Q: The target is a bacterial DUF302 domain-containing protein, with this sequence: MNAEVFLAETQKSIPRFIKDLGKAMAMQGFMIHNEDRMEMVHHFGHHGVDLADGFDLHMVQVCAPKKSAQSLMKNLERAVLLPRYIVVFSKDGKTQVRMLQISDALVAQLVDDAEFPAQHVAVCESLVLAIKEAL

The starting nanobody, numbered sequentially along its chain, is: QVQLQESGGGLVQAGGSLRLSCAASGTTVSEKIMGWYRQAPGKQREWVAGITTSGGTNYADFVKGRFTISRDNAKNTVFLQMNSLKPEDTAVYYCNRIAPFGDDTSDPWGKGTQVTVSS

Predicted structure:
Amino acid sequence: MNAEVFLAETQKSIPRFIKDLGKAMAMQGFMIHNEDRMEMVHHFGHHGVDLADGFDLHMVQVCAPKKSAQSLMKNLERAVLLPRYIVVFSKDGKTQVRMLQISDALVAQLVDDAEFPAQHVAVCESLVLAIKEAL
Amino acid sequence: QVQLQESGGGLVQAGGSLRLSCAASGTTVSEKIMGWYRQAPGKQREWVAGITTSGGTNYADFVKGRFTISRDNAKNTVFLQMNSLKPEDTAVYYCNRIAPFGDDTSDPWGKGTQVTVSS
Repeated sequence: MNAEVFLAETQKSIPRFIKDLGKAMAMQGFMIHNEDRMEMVHHFGHHGVDLADGFDLHMVQVCAPKKSAQSLMKNLERAVLLPRYIVVFSKDGKTQVRMLQISDALVAQLVDDAEFPAQHVAVCESLVLAIKEAL
Repeated sequence: QVQLQESGGGLVQAGGSLRLSCAASGTTVSEKIMGWYRQAPGKQREWVAGITTSGGTNYADFVKGRFTISRDNAKNTVFLQMNSLKPEDTAVYYCNRIAPFGDDTSDPWGKGTQVTVSS
């Protein structure tokens, strides 16, 4: 497959999981960029949208600003694949974790850059390790 | 401690072939995204080829179709098969893991192996 979704779940509450995820991400060289804006209930509410009770979608934006800037200085076309989200929400009584994983082959089709595909997969693998540590 | 030992270089005529080896200790190559790099005199080290943990391979345009990266997980070794060699391929060749953003890896560089291609 050229793309798939990493799936995981935990008994931890969303706030506890995200706290632990932030620590695990830091050990892999990443941080949460949107800590004050990850709760999508607040984002949609700002735009006047009524949401069902219990809507708790969190969009955790991953960043590594200095390293991302160095990568982009080599090729700005990489930018379409540098924004990364770890998706967190409740389902069936458990905290659900989702992250898009794109293969090096698909990256090579999307971005004209011979070096970037392996680097992109390395980012995904580091984030999987951080998620697993936080579960 | 991670140690990387490159070998298999030498002097070869243009059009010839060489197979480079990268023996690793203190790390498991099957769990890392591994790459080959080269550095010609007076130039910066440049990426040549990469192999992902799932076995996907990628190559710099200047070697595409001529070089093949592979690994033997039982020997904890990464290889670079170099065919149709050109004088422009003359360089010291190194292996290392590929960092997530292409920044310097924390793993030390080996001494490299010299490849010299004569016309």

A: Every structure and outcome here is computed, not measured, and each effect rests on a model's assessment of the predicted interface.

Q: What does I33->R + T52->Y do, in the binder's CDR1 and CDR2?

A: Neither old residue has a known partner, because the starting design cannot be placed reliably on the target. The pair is predicted to weaken binding. The placement stays uncertain, so contacts offer no explanation, and the start remains the working design.

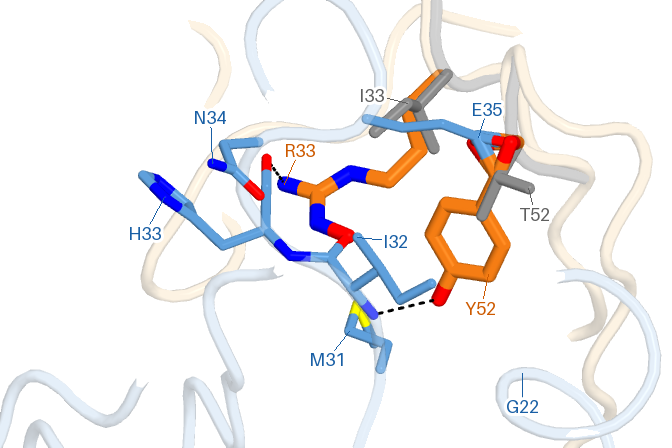
I33->R + T52->Y near target M31, I32 and H33, with the old binder laid onto the new pose, old side chains gray, new ones orange and target residues blue. The close-ups each come from a single predicted structure, whose polar contacts are dashed; the text counts only contacts that most of the models share.

Q: What about N58->H in CDR2, where the asparagine likewise has no known partner?

A: Predicted binding is greatly improved, and this becomes the working design. The binder now has a credible position, with H58 hydrogen-bonding to target D104 and resting against it and P117. The imidazole probably suits this spot by offering both a hydrogen-bond donor for the acid and a flat face for the proline.

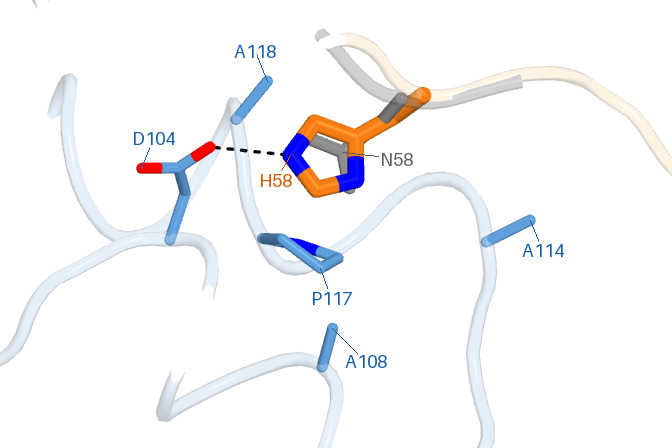
N58->H with target D104, P117 and A118.

Q: Binder G56, also in CDR2, grazes target D104. What happens with G56->F?

A: There is a large predicted loss, and the binder no longer docks convincingly. A rigid, nonpolar ring may be a poor neighbor for that charged carboxylate.

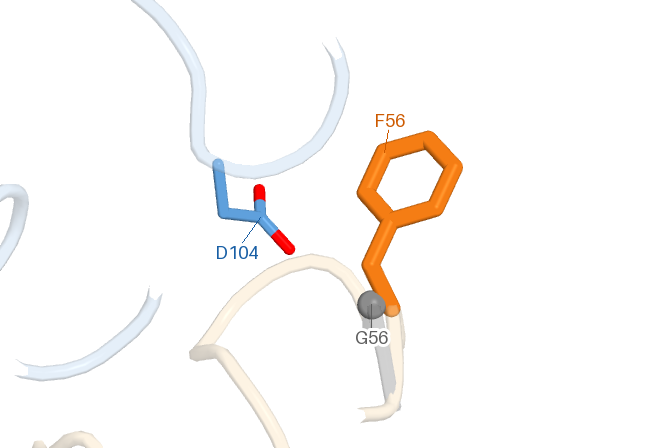
G56->F beside target D104, with the variant laid onto the earlier design's pose.

Q: In CDR3, G102 lightly brushes target Q119. How does G102->S fare?

A: It is predicted to bind more weakly. The serine lies against Q119 and hydrogen-bonds to it and to target E115. However, binder F101 loses target V123, and the salt bridge to target K67 passes from binder D103 to binder D104. The loop seems to shift, giving up hydrophobic contact that the new hydrogen bonds do not repay.

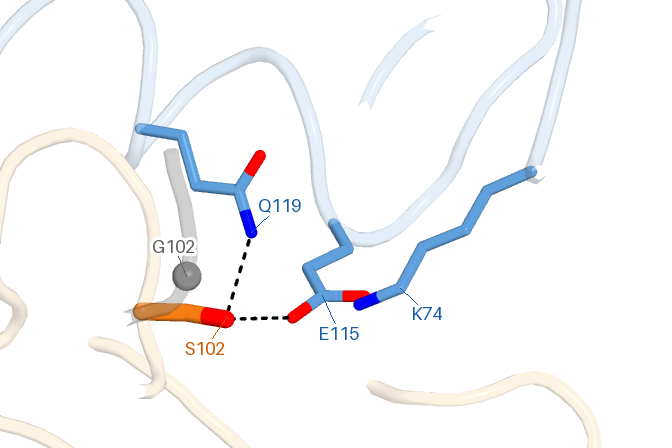
G102->S with target E115 and Q119.

Q: And I33->R + H58->R + Y59->F?

A: Binder I33 lies against target A118, V121, A122 and E125, H58 holds target D104 and P117, and Y59 skims A114. Predicted binding is sharply reduced, with no dependable pose. Putting a charge on a mostly nonpolar helix face could be responsible, as could losing the histidine, but this trial cannot separate the causes.

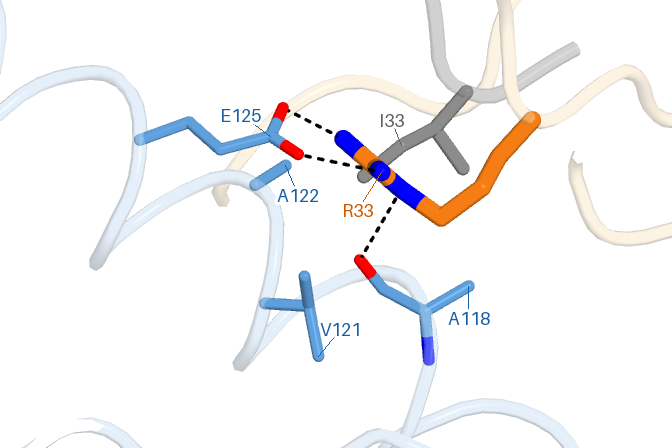
I33->R with target A118, V121, A122 and E125.

Q: What comes of P100->V + G102->A + D103->P in CDR3?

A: P100 sits on target A122 and V123, G102 is at the edge of Q119, and D103 pairs with K67. The combination is predicted to weaken binding greatly, and the pose becomes uncertain. Removing one proline, adding another and replacing a glycine plausibly reshapes the loop, while also deleting a charge partner.

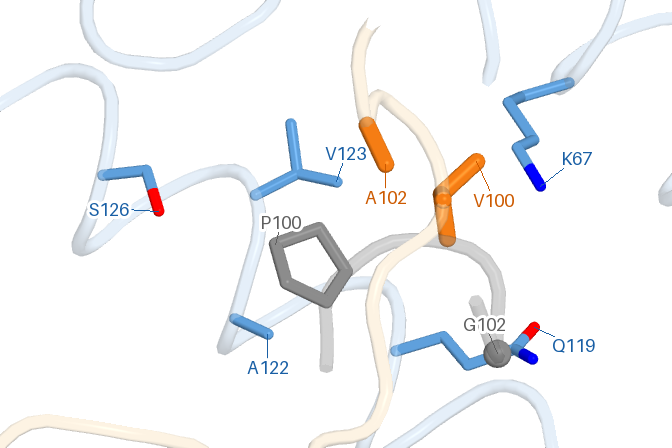
P100->V + G102->A with target Q119, A122 and V123.

Q: What does P100->A do alone, at that contact with target A122 and V123?

A: It gives a large predicted loss and leaves no trustworthy placement. Proline both restricts the backbone and presents a nonpolar ring to the helix, and alanine probably falls short on both.

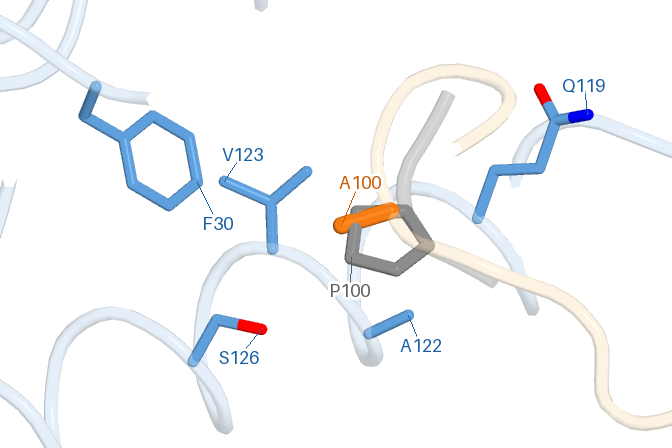
P100->A with target F30, A122 and V123.

Q: How about F101->Y + D103->E, also in CDR3?

A: Binder F101 contacts target F30, A64, K67, S68 and V123, while D103 forms a salt bridge with K67. Predicted binding is improved, making this the working design. Y101 trades S68 for S71 and L82 and keeps the other partners. E103 has no stable contact, but binder D104 takes over the bridge, and binder T53 reaches target E125. Tyrosine may suit a hydrophobic patch with a polar rim, though neither replacement can be credited separately.

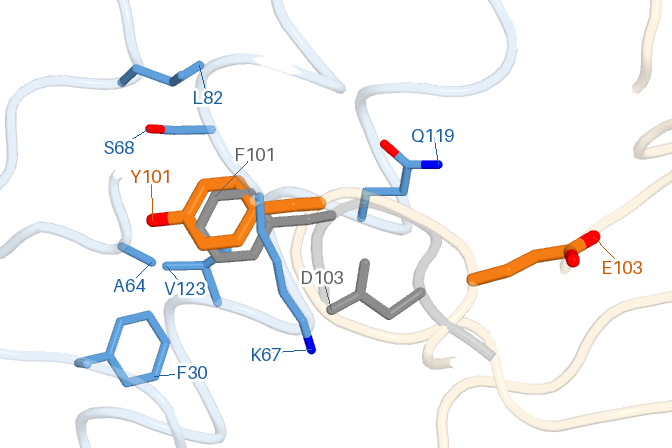
F101->Y + D103->E with target F30, A64, K67, L82 and V123.

Q: What is the effect of S54->T + P100->R?

A: S54, in CDR2, just reaches target D104, and P100 now rests on F30 as well as A122 and V123. The variant is predicted to bind far more weakly, without a reliable pose. Since alanine at 100 is costly by itself, losing the proline is the likelier cause, and arginine brings charge to a nonpolar patch.

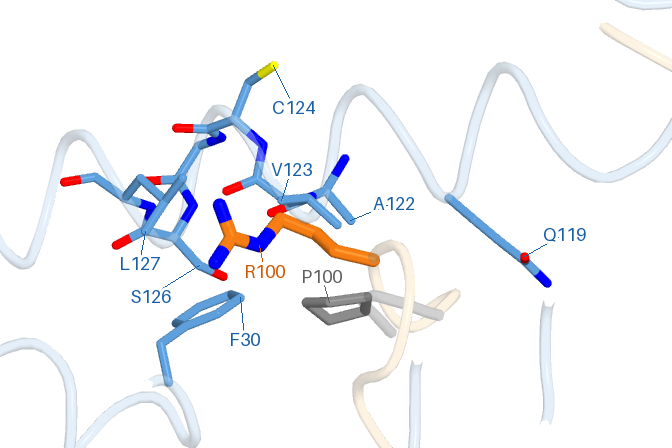
P100->R near target F30, A122 and V123, with the variant laid onto the earlier design's pose.

Q: And I33->V + T52->V + Y59->L?

A: I33 meets target A118, V121, A122 and E125, T52 meets target D104 and A118, and Y59 has only a glancing contact with A114. The result is a predicted gain, and all three are carried into the working design. V33 keeps its nonpolar partners but leaves E125, V52 adds V121, and L59 still only skims A114. Swapping threonine's hydroxyl for a methyl plausibly suits the helix face, but the gain belongs to the set.

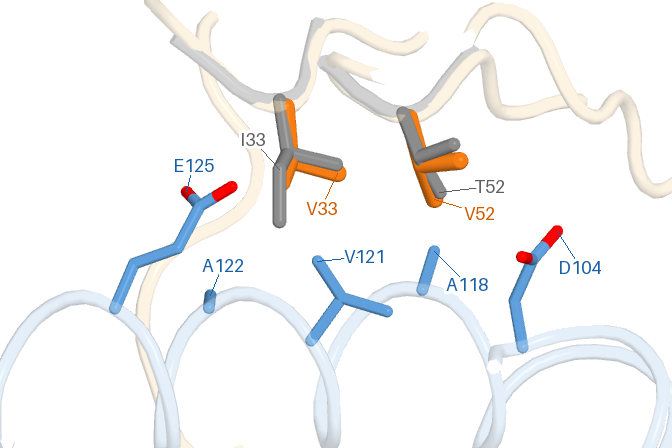
I33->V + T52->V with target D104, A118, V121 and A122.

Q: Binder Y101 spans target F30, A64, K67, S71, L82 and V123. What does Y101->Q do?

A: It is predicted to weaken binding. Glutamine retains only F30 and K67, which suggests that a slim polar chain cannot cover the patch as a ring does.

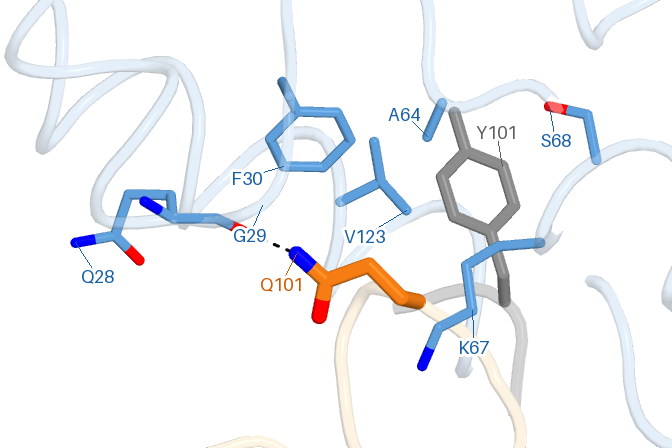
Y101->Q with target F30, A64, K67 and V123.

Q: What about Y101->L, against the same partners?

A: Predicted binding is reduced. Leucine keeps K67, S71 and V123 but misses F30, A64 and L82, and binder I98 slips off target A118. Being hydrophobic is apparently not enough without the ring's breadth.

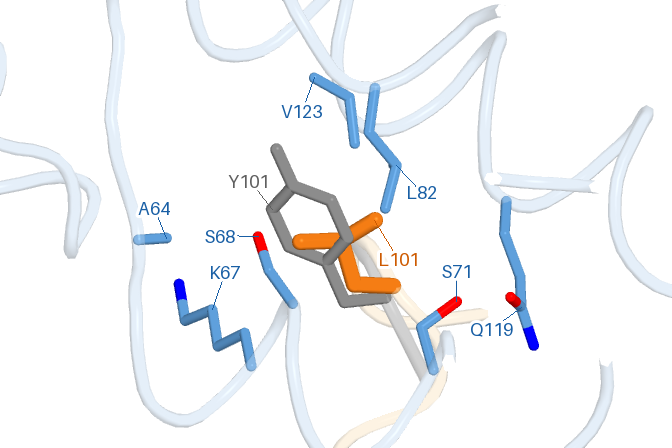
Y101->L with target K67, S71, L82 and V123.

Q: How does V52->N + Y101->E fare?

A: V52 lies on target D104, A118 and V121, and Y101 covers the patch around F30 and V123. The predicted loss is large, and no clear pose survives. Both replacements put polar groups on largely nonpolar surfaces, so either or both may contribute.

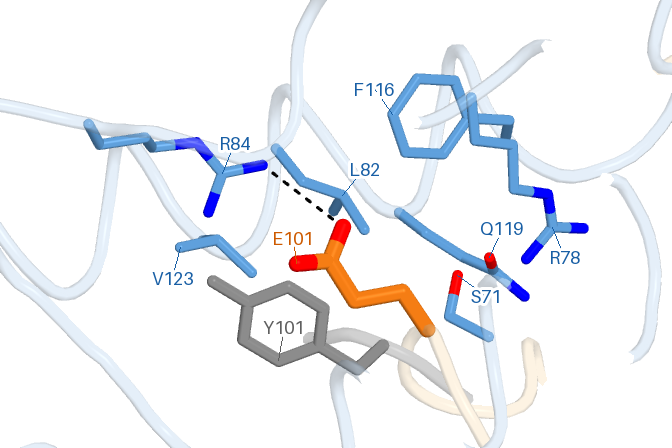
Y101->E with target S71, L82 and V123.

Q: And G56->N + H58->V + P100->E?

A: G56 borders target D104, H58 binds that aspartate and P117, and P100 contacts F30, A122 and V123. Predicted binding is much reduced, and the binder's position is unresolved. Valine cannot make histidine's hydrogen bond and the proline is gone, either of which might suffice.

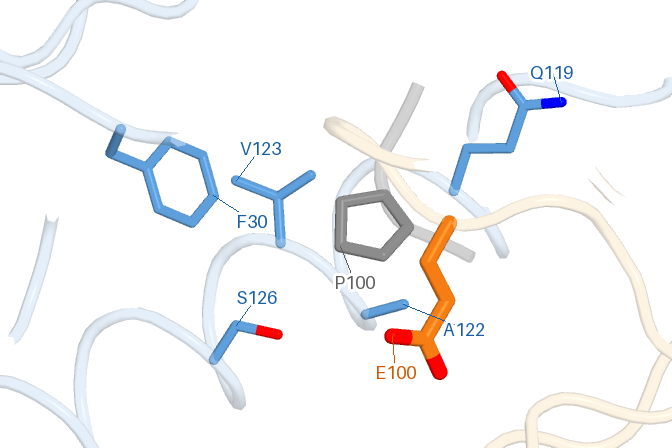
P100->E with target F30, A122 and V123.

Q: The binder's own D104, in CDR3, now only brushes target K67. What does D104->Q do?

A: Predicted binding is essentially unchanged, so the working design stays. Q104 makes no lasting contact, while binder E103 forms a salt bridge with K67. The neighboring acids appear able to stand in for each other.

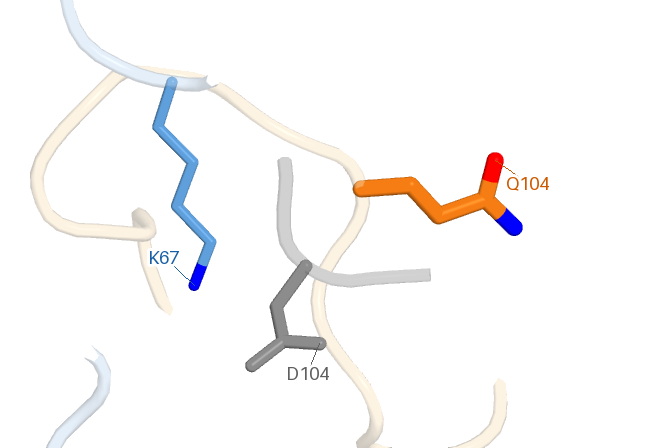
Binder D104->Q with target K67.

Q: What happens with A99->P + Y101->S in CDR3?

A: A99 lightly touches target Q119 and A122, and Y101 has its broad contact around F30 and V123. This variant is predicted to bind more weakly. S101 keeps only F30, and P99 grazes K67 and A122. Binder I98 loses target A118 and Q119, while P100 exchanges V123 for S126. The missing ring probably matters, though the added proline may also shift the loop.

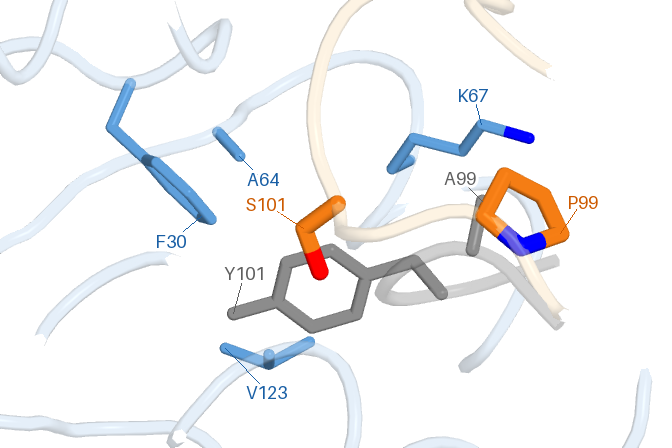
A99->P + Y101->S near target F30, K67 and V123, with the old binder laid onto the new pose.

Q: What about G56->R, where the glycine is in faint contact with target D104?

A: Predicted binding is about the same, and the replacement is not kept. Arginine forms a salt bridge with that aspartate and leans on target A105. The cost of ordering and desolvating a long side chain may cancel the benefit. Its tolerance also suggests that size alone does not explain the phenylalanine result.

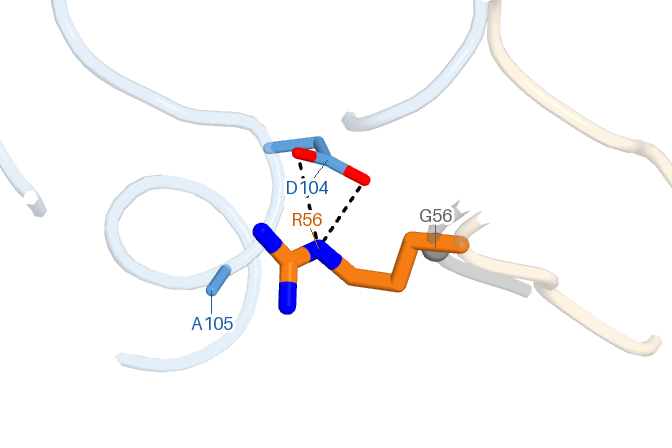
G56->R with target D104 and A105.

Q: Which design is best overall?

A: The one carrying I33->V + T52->V + N58->H + Y59->L + F101->Y + D103->E. It is predicted to bind far more tightly than the start, although its interface is modelled with only moderate confidence.

Its sequence is: QVQLQESGGGLVQAGGSLRLSCAASGTTVSEKVMGWYRQAPGKQREWVAGIVTSGGTHLADFVKGRFTISRDNAKNTVFLQMNSLKPEDTAVYYCNRIAPYGEDTSDPWGKGTQVTVSS

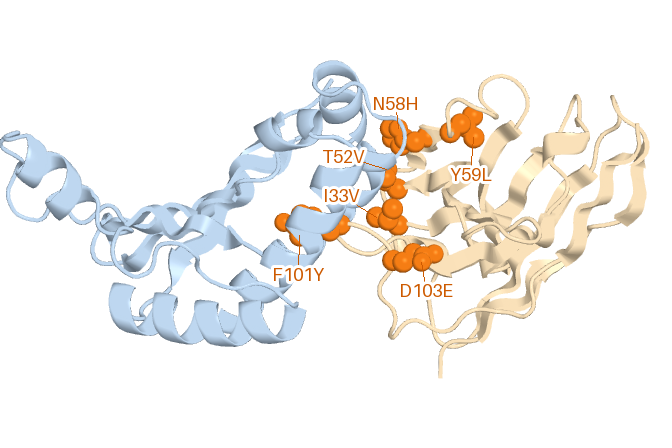
The final complex, with the target pale blue, the binder pale orange and side chains that differ from the start as orange spheres.

Q: What does this target want from a binder?

A: The predictions favor compact nonpolar side chains along the target helix bearing A118, V121, A122 and V123, supplied by binder V33, V52, I98 and P100. They favor histidine at binder 58, against target D104 and P117, and a broad aromatic ring at 101, covering target F30, A64, L82 and V123. Framework W47 adds contact with target A114 and E115, and binder T53 hydrogen-bonds to target E125.

They disfavor replacing P100, shrinking the ring at 101, or putting phenylalanine at 56 or serine at 102. Arginine at 33 and asparagine at 52 also look unpromising, though they appear only in combinations. Extra hydrogen bonds or salt bridges at the rim bring no predicted gain by themselves, so the predictions favor preserving the nonpolar contacts and the shape of CDR3 first.